The starting design is a 90-residue minibinder modelled against a dehydrogenase from Gammaproteobacteria, of which the target sequence may be one domain.

Target: MNDTEFHAEQMALLEAFNQRLQDYAAAPEGATLVELAQQFDALCANPETIMDDAPALVYRLLTIAPQFTEAFPRDLLWYLGQECLHFMPDEEIEMFTRLDEQRRAALGEGVEFNWLEARAAEKGLQ

Starting binder: MSREARRRRRIAKSLERLVEDLEAKGKKDPDIKKEAEKILKLIEEYENSDNPDEVTEKIIKALEDILKRPDLSSESKKIVKNLLFFLRRL

Modelled complex:
């Protein structure tokens, strides 16, 4: 999996999360998050600036609404980096860094690499 | 290994990753190649220095200069921004 394909998969995770956030903000119990949800919608609509703007916005959301921490993909937190790494222990950051090194090594050898399978093996999950 | 030593090593690895990405692009561009060589020297200085704070300032300056380049790849830009975020908080 090359860098372009990997980025696209991470953006698909962000789009899926955004949809869940929009659904929540549309309900009465989510009214306090309407402004943040609008900012997430704008974020996802701007692919050229998304990596510049996403880390701070995600950090604010998870700080204000920690109930979303379990719903937010760990891979994506690591991928966004910067402020998002505040929510990750060192061991988890190091694990994703090793996975990315394996992905790039497989790419250089012309070998297929399954990100989800490799992640499960690191955590002892299959 | 202390938490500070682990962070220092992680920063050095991230700088090595940046150099790798710059060198892959810079085979045709001598200015990018020069920036990569500058970072390589700073990594060696950073790993061997008794005063990492002095080297940190040099690294920040070099990263800021790289970030100003209009031709920086998306991956290099991400690495640089992540590094600047952590280095400025040390």
């Amino acid at each position: 999996m090359n860098d372009t394909e990997f980025h696209a998969e991470q953006m698909a995770l962000l789009e899926a999360f955004n949809q869940r956030l929009q659904d929540y903000a549309a309900a009465p119990e989510g009214a306090t998050l309407v402004e943040l949800a609008q900012q997430f919608d704008a974020l996802c609509a701007n692919p050229e600036t998304i990596m510049d703007d996403a880390p701070a916005l995600v950090y604010r959301l998870l700080t204000i609404a920690p109930q979303f921490t379990e719903a937010f993909p760990r891979d994506l937190l690591w991928y966004l980096g910067q402020e998002c790494l505040h929510f990750m222990p060192d061991e988890e950051i190091e694990m994703f860094t090793r996975l990315d090194e394996q992905r790039r090594a497989a790419l250089g050898e012309g070998v297929e690499f399954n990100w989800l399978e490799a992640r499960a093996a690191e955590k002892g999950l299959q | 290994m202390s938490r500070e030593a682990r962070r220092r090593r992680r920063i050095a690895k991230s700088l090595e990753r940046l150099v790798e990405d710059l060198e892959a692009k810079g085979k045709k561009d001598p200015d990018i190649k020069k920036e990569a060589e500058k970072i390589l020297k700073l990594i060696e200085e950073y790993e061997n220095s008794d005063n990492p704070d002095e080297v940190t300032e040099k690294i920040i300056k070099a990263l800021e200069d790289i970030l100003k380049r209009p031709d920086l790849s998306s991956e290099s830009k991400k690495i640089v921004k992540n590094l600047l975020f952590f280095l400025r908080r040390l």

The binder engages the target through two helices. On helix 1, Arg6, Arg10 and Lys13 form salt bridges along an acidic stretch of the target comprising Asp90, Glu91, Glu94 and Glu101. On helix 4, Lys77 and Lys81 pair with target Asp52, while Lys78, Asn82, Phe85 and Phe86 meet the target segment from Tyr79 to Leu85.

All structures and effects on binding here are computed, not measured. Each mutant carries one or more swaps in the binder and is compared with the incumbent, the best design so far.

## Mutant 1

The swaps are Arg6→Glu + Arg17→Glu + Phe86→Asp. Arg6 pairs with target Glu91 and Glu94, Arg17 lies against the like-charged target Arg104, and Phe86 rests on target Leu85.

Predicted binding is severely impaired, and the mutant cannot be placed reliably. Adding acidic side chains opposite a largely acidic surface probably causes repulsion, though no single swap can be blamed.

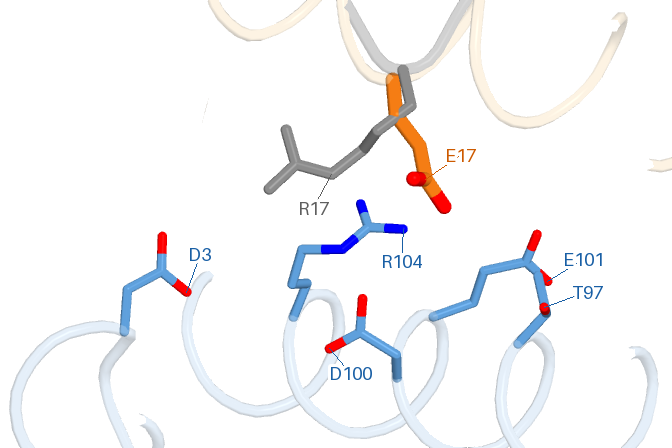
Arg17→Glu overlaid on the starting pose near target Asp100, Glu101 and Arg104, with the old side chain gray, the new one orange and target residues blue. Only one of the repeated predictions is pictured each time, with dashes for its possible hydrogen bonds; only those that persist from model to model count as bonds in the text.

## Mutant 2

Phe85→Tyr adds a hydroxyl to a ring that lies against target Gln82 and Glu83.

Benchmarked against the incumbent, this mutant ranks higher for predicted binding and replaces it. Tyr85 keeps the same partners, and binder Lys81 now touches target Gln82. Elsewhere, binder Glu20 loses its salt bridge to target Arg104, and binder Asp21 escapes the like charge of target Asp3. A ring with a polar tip may suit these polar neighbors, although no new hydrogen bond appears.

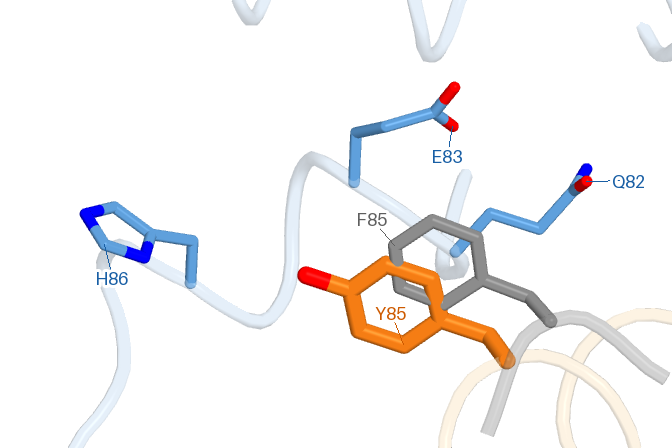
Phe85→Tyr beside target Gln82, Glu83 and His86.

## Mutant 3

Asn82→Arg replaces a short amide that hydrogen-bonds to the backbone of target Gln82.

The mutant is expected to bind much more weakly than the incumbent, and no trustworthy docking emerges. Losing the hydrogen bond may matter in this particular design, but without a pose the cause remains open.

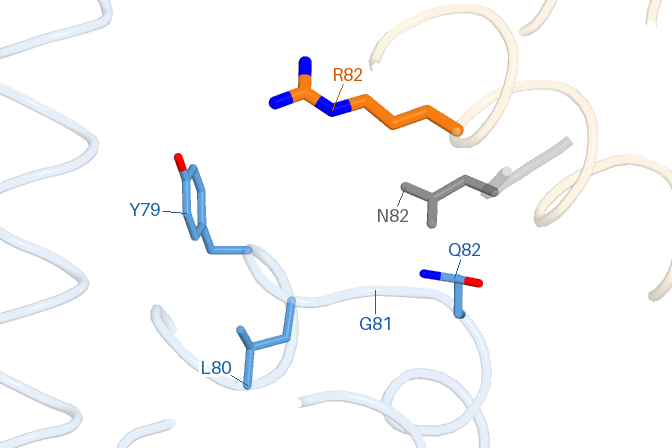
Asn82→Arg overlaid on the incumbent's pose, near target Tyr79, Gly81 and Gln82.

## Mutant 4

Tyr85→Trp enlarges the aromatic side chain resting on target Gln82 and Glu83.

By prediction, this mutant should bind far less avidly than the incumbent. Its position on the target is unresolved. The fused rings of tryptophan may be too broad for a site that accommodates a single ring.

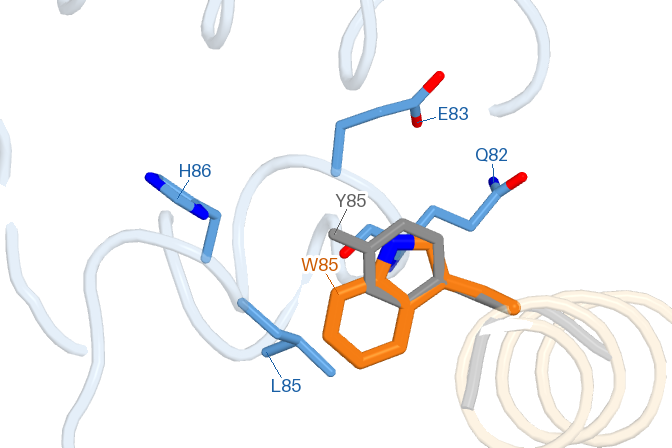
Tyr85→Trp overlaid on the incumbent's pose, near target Gln82, Glu83 and Leu85.

## Mutant 5

This mutant combines Arg3→Asn + Arg6→His + Phe86→Tyr. Arg3 grazes target Asp90, Arg6 pairs with target Glu91 and Glu94, and Phe86 contacts target Leu85.

Predicted affinity is badly compromised. Asn3 finds no lasting partner, His6 touches and hydrogen-bonds to target Glu94, and Tyr86 only brushes target Ile93. The lost salt bridges at position 6 are a plausible cause, but the swaps are not separated here.

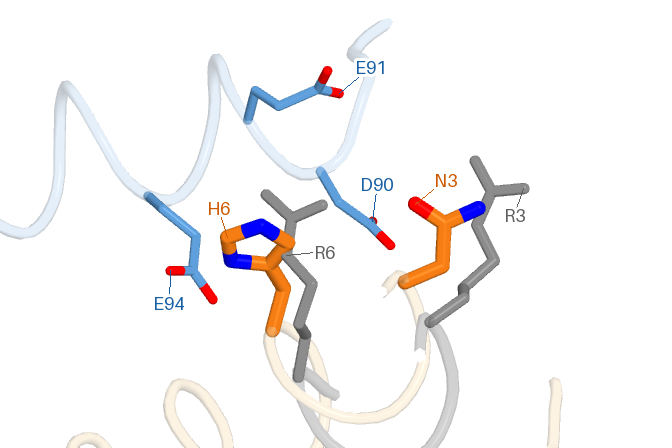
Arg6→His and Arg3→Asn opposite target Asp90, Glu91 and Glu94.

## Mutant 6

The swaps are Arg6→Lys + Arg10→Lys + Tyr85→Leu. Arg6 bridges to target Glu91 and Glu94, while Arg10 bridges to target Asp90 and Glu94 and touches Ile93. Tyr85 covers target Gln82 and Glu83.

Modelled binding is greatly impaired, with no dependable pose. Since charge is conserved, side-chain shape probably matters: lysine lacks arginine's broad guanidinium group, and leucine lacks a flat ring. Either kind of change could be responsible.

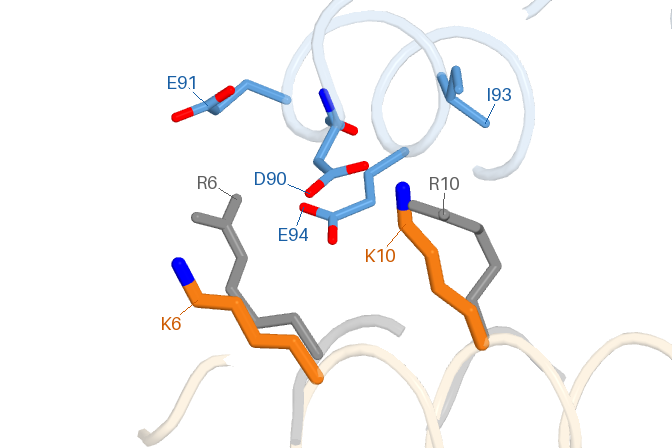
Arg10→Lys and Arg6→Lys overlaid on the incumbent's pose, near target Asp90, Glu91, Ile93 and Glu94.

## Mutant 7

Arg6→Asn alone shortens and neutralizes the side chain paired with target Glu91 and Glu94.

Set against the incumbent, the mutant ranks lower for predicted binding. Asn6 scarcely reaches target Glu94, and binder Arg17 loses contact with target Arg104. This isolated swap suggests that position 6 benefits from a long, positive side chain able to reach the glutamates.

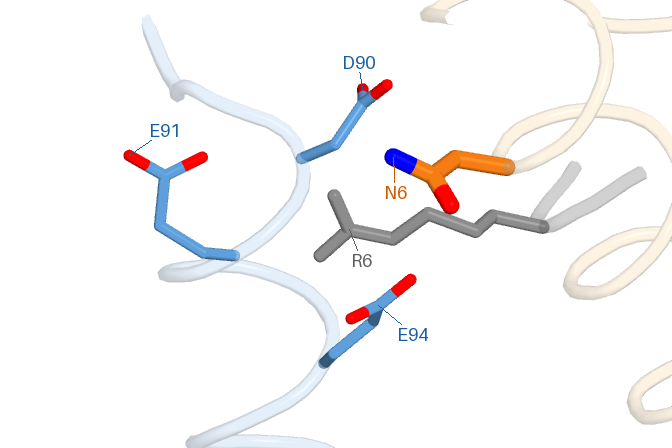
Arg6→Asn facing target Asp90, Glu91 and Glu94.

## Mutant 8

Lys78→Arg alters a residue that lies against target Tyr79 and hydrogen-bonds to its backbone.

The mutant is predicted to bind more strongly and becomes the incumbent, carrying Tyr85 and Arg78. Arg78 keeps both interactions and also touches target Met51. Binder Glu20 regains its salt bridge to target Arg104, and binder Arg17 pairs with target Asp3 while nearing the like-charged Arg103. Binder Lys81 loses contact with target Gln82. The larger, flat guanidinium probably covers the methionine and tyrosine better while still donating a hydrogen bond.

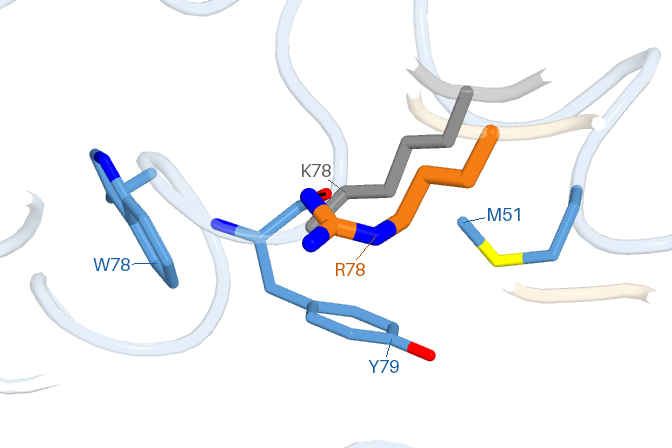
Lys78→Arg beside target Met51, Trp78 and Tyr79.

## Mutant 9

The swaps are Arg10→Thr + Arg17→Ile + Phe86→Gln. Arg10 pairs with target Asp90 and Glu94 and touches Ile93. Arg17 pairs with target Asp3 and Asp100 but sits near the positive Arg103 and Arg104. Phe86 contacts target Gln82 and Leu85.

This mutant should bind far more avidly, according to the prediction, and all three swaps enter the incumbent. Thr10 nestles against target Ile93 and Thr97, Ile17 against target Glu101 and Arg104, and Gln86 against target Leu85. Binder Arg7 and Arg9 now form salt bridges to target Asp90 and Glu94, respectively, while binder Glu20 loses its own.

Removing repulsion at position 17 may help, and neighboring arginines appear to take over the role of Arg10. The gain belongs to the combination.

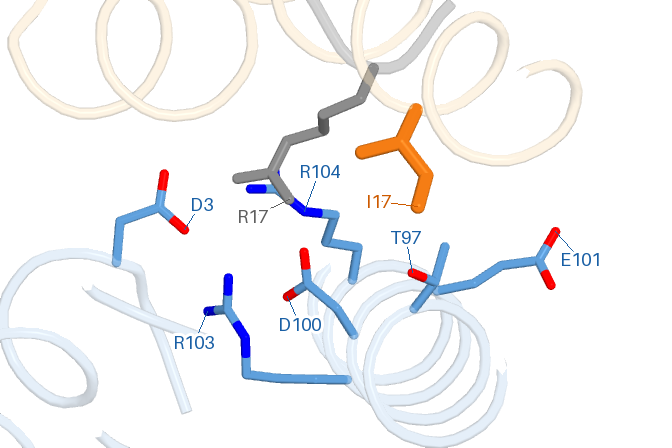
Arg17→Ile among target Asp100, Glu101, Arg103 and Arg104.

## Mutant 10

Asn82→Arg is now made in the new incumbent, where Asn82 touches target Gly81 and hydrogen-bonds to the backbone of target Gln82.

Predicted affinity is essentially unaltered, so the incumbent stays. Arg82 gives up those contacts to lie against target Trp78, and binder Thr10 picks up target Glu94. The same swap was very costly in mutant 3. Its effect evidently depends on context, perhaps because the rest of the interface now holds the binder more securely.

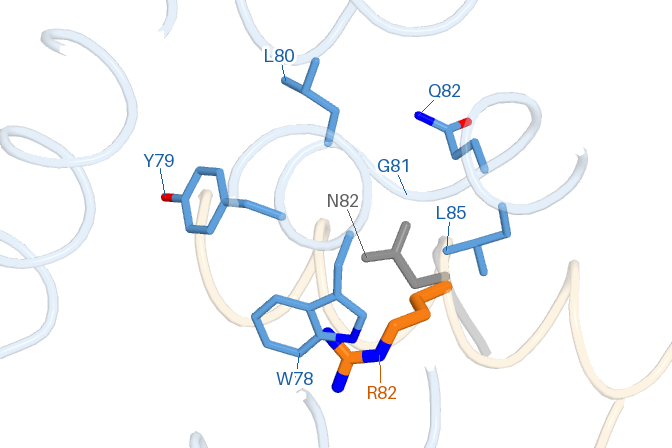
Asn82→Arg near target Trp78, Gly81 and Gln82.

## Mutant 11

Ile17→Met puts a longer, unbranched side chain against target Glu101 and Arg104.

Computed binding is impaired. Met17 touches the same residues, so the contacts do not explain the loss. One possibility is that the stiffer isoleucine fits this spot more snugly.

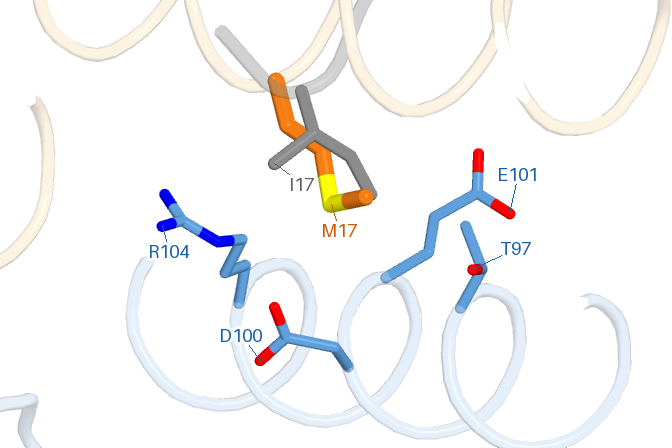
Ile17→Met beside target Glu101 and Arg104.

## Mutant 12

Arg78→Ile replaces the residue that covers target Met51 and Tyr79 and hydrogen-bonds to the Tyr79 backbone, near the like-charged target Arg104.

The mutant ranks far below the incumbent for predicted binding and has no well-defined placement. Lysine and arginine both offer reach and a hydrogen-bond donor. Isoleucine's side chain offers neither, which probably outweighs any relief of repulsion.

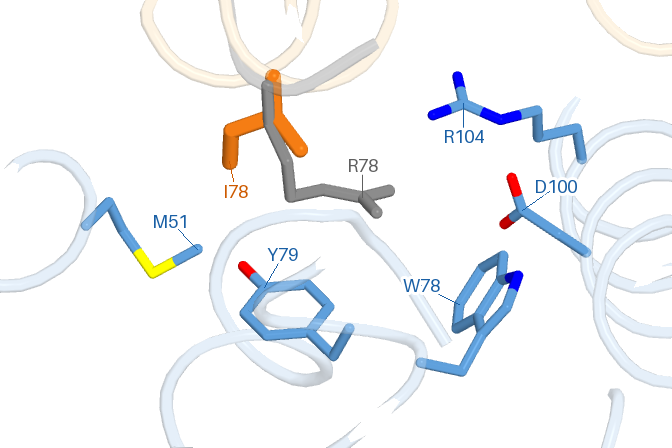
Arg78→Ile near target Met51, Tyr79 and Arg104.

## Mutant 13

Tyr85→Asn substitutes a small amide for the ring that now spans target Gln82, Glu83 and Leu85.

Much weaker binding is expected, and the modelled arrangement is unreliable. Polarity alone seems insufficient. Taken with the phenylalanine and tryptophan designs, this suggests that the site prefers a single aromatic ring.

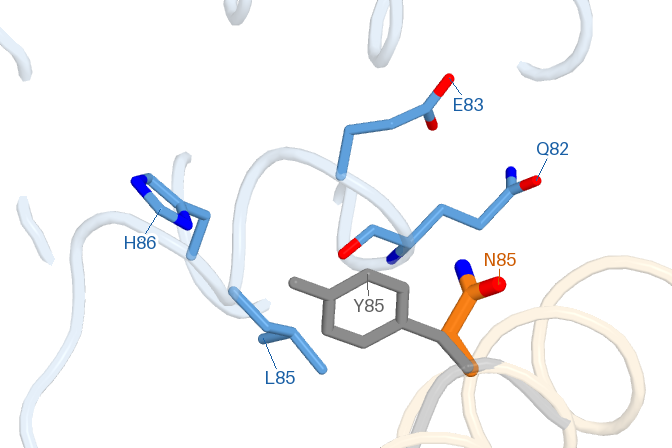
Tyr85→Asn overlaid on the incumbent's pose, near target Gln82, Glu83 and Leu85.

## Mutant 14

The swaps are Arg3→Tyr + Glu75→Tyr + Ile79→Trp. Arg3 pairs with target Asp90. Glu75 pairs with target Arg104, touches the like-charged Asp3 and lies near Asp100. Ile79 just grazes target Arg104.

The mutant is predicted to bind less avidly than the incumbent, and its pose shifts. Tyr3 has no stable partner. Tyr75 contacts target Asp3 and Phe6 and hydrogen-bonds to target Asp100 and Arg104, while Trp79 meets target Trp78. Helix 4 gains further contacts, but binder Arg6 and Arg7 lose interactions with target Asp90 and Glu94. The gains on one helix apparently fail to repay the losses on the other.

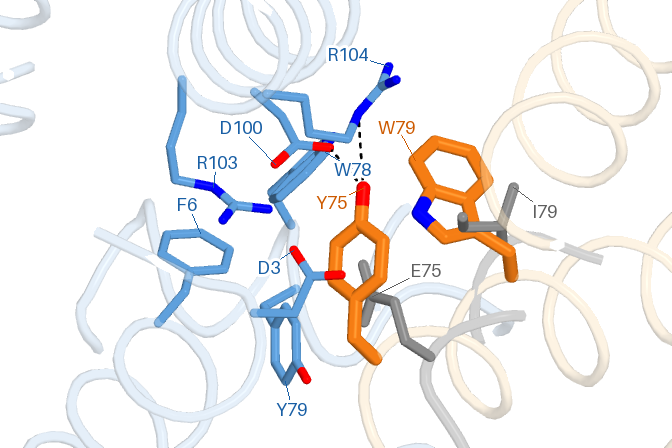
Glu75→Tyr and Ile79→Trp among target Asp3, Phe6, Trp78, Asp100 and Arg104.

## Mutant 15

Glu75→Leu alone removes the charge that pairs with target Arg104 and sits near target Asp3 and Asp100.

Predicted affinity is heavily compromised. The binder adopts a different pose, with Leu75 against target Leu85 and Ile93 and its backbone hydrogen-bonded to target Asp90. Both mutants lacking Glu75 move, suggesting that its salt bridge helps orient the binder despite the nearby acids.

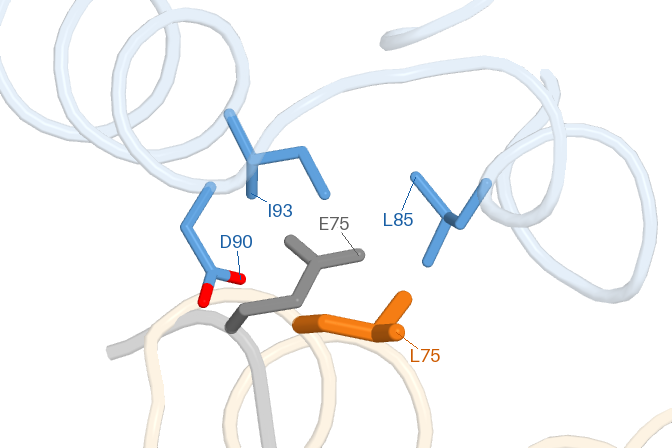
Glu75→Leu, with the old binder overlaid on the new pose, near target Leu85, Asp90 and Ile93.

## Mutant 16

Thr10→Ile exchanges one branched side chain for a larger, nonpolar one at the contact with target Ile93 and Thr97.

Modelled binding is about preserved, and the incumbent is kept. Ile10 leans on target Asp90 and Glu94 instead, and binder Lys77 loses its salt bridge to target Asp52. The threonine hydroxyl seems dispensable, but extra hydrophobic bulk brings no evident reward.

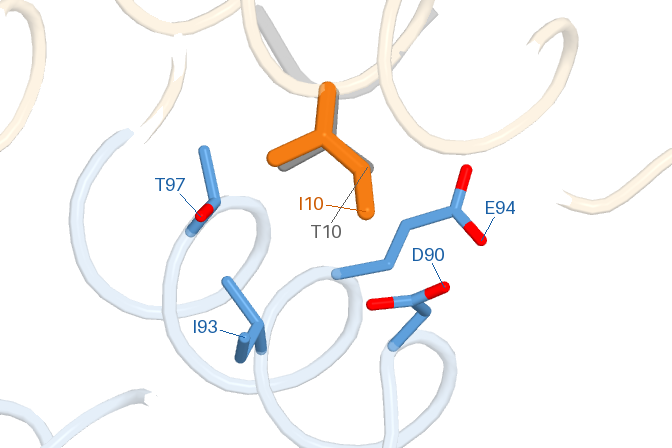
Thr10→Ile among target Asp90, Ile93, Glu94 and Thr97.

## Mutant 17

Ser74→Phe places a ring at a position with no persistent contact to the target.

The mutant ranks about level with the incumbent for predicted binding and is not adopted. Phe74 reaches target Asp3 and His7, and binder Glu75 settles against target Arg104. These additions probably lie too near the rim of the interface to contribute much.

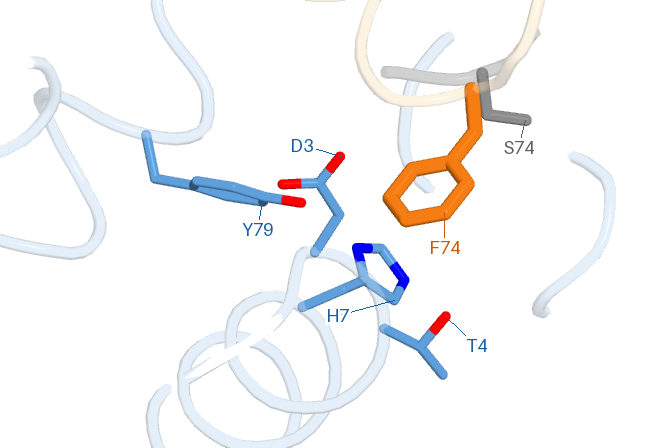
Ser74→Phe near target Asp3, Thr4 and His7.

## What the target favors

The best design overall is mutant 9, which carries Arg10→Thr + Arg17→Ile + Lys78→Arg + Phe85→Tyr + Phe86→Gln. Its interface is modelled with confidence, and its predicted binding is far better than that of the starting design.

Final binder: MSREARRRRTIAKSLEILVEDLEAKGKKDPDIKKEAEKILKLIEEYENSDNPDEVTEKIIKALEDILKRPDLSSESKRIVKNLLYQLRRL

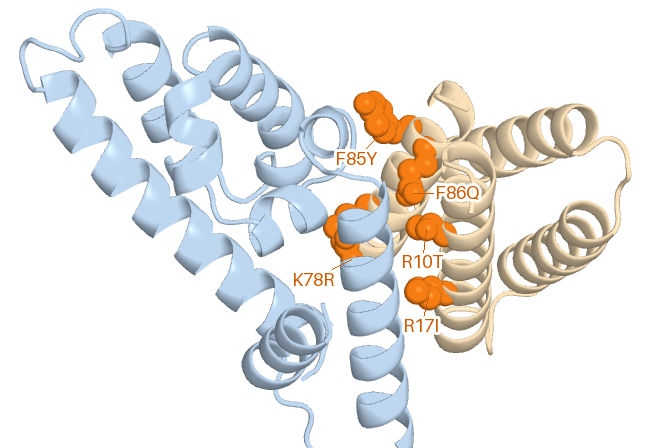
The final complex, with the target pale blue, the binder pale orange and side chains that differ from the start as orange spheres.

On binder helix 1, the predictions favor arginines facing target Asp90, Glu91 and Glu94, with the clearest evidence for Arg6. Farther along, they favor uncharged, branched residues: threonine or isoleucine at position 10, and isoleucine over methionine at position 17, beside target Arg104. Thr10, Ile17 and Gln86 arrived together, so their separate contributions are unknown.

On helix 4, the predictions favor Glu75 to pair with target Arg104, Arg78 to cover target Met51 and Tyr79 and bond to the backbone, and Tyr85 to lie across target Gln82, Glu83 and Leu85. Position 74 tolerates a ring, and position 82 accepts arginine only in the later design.

They argue against adding acids opposite the acidic stretch, shortening Arg6, putting aliphatic residues at 75 or 78, and replacing the single ring at 85 with something much larger or smaller. New contacts appear to be worth little if they displace those that hold both helices in place.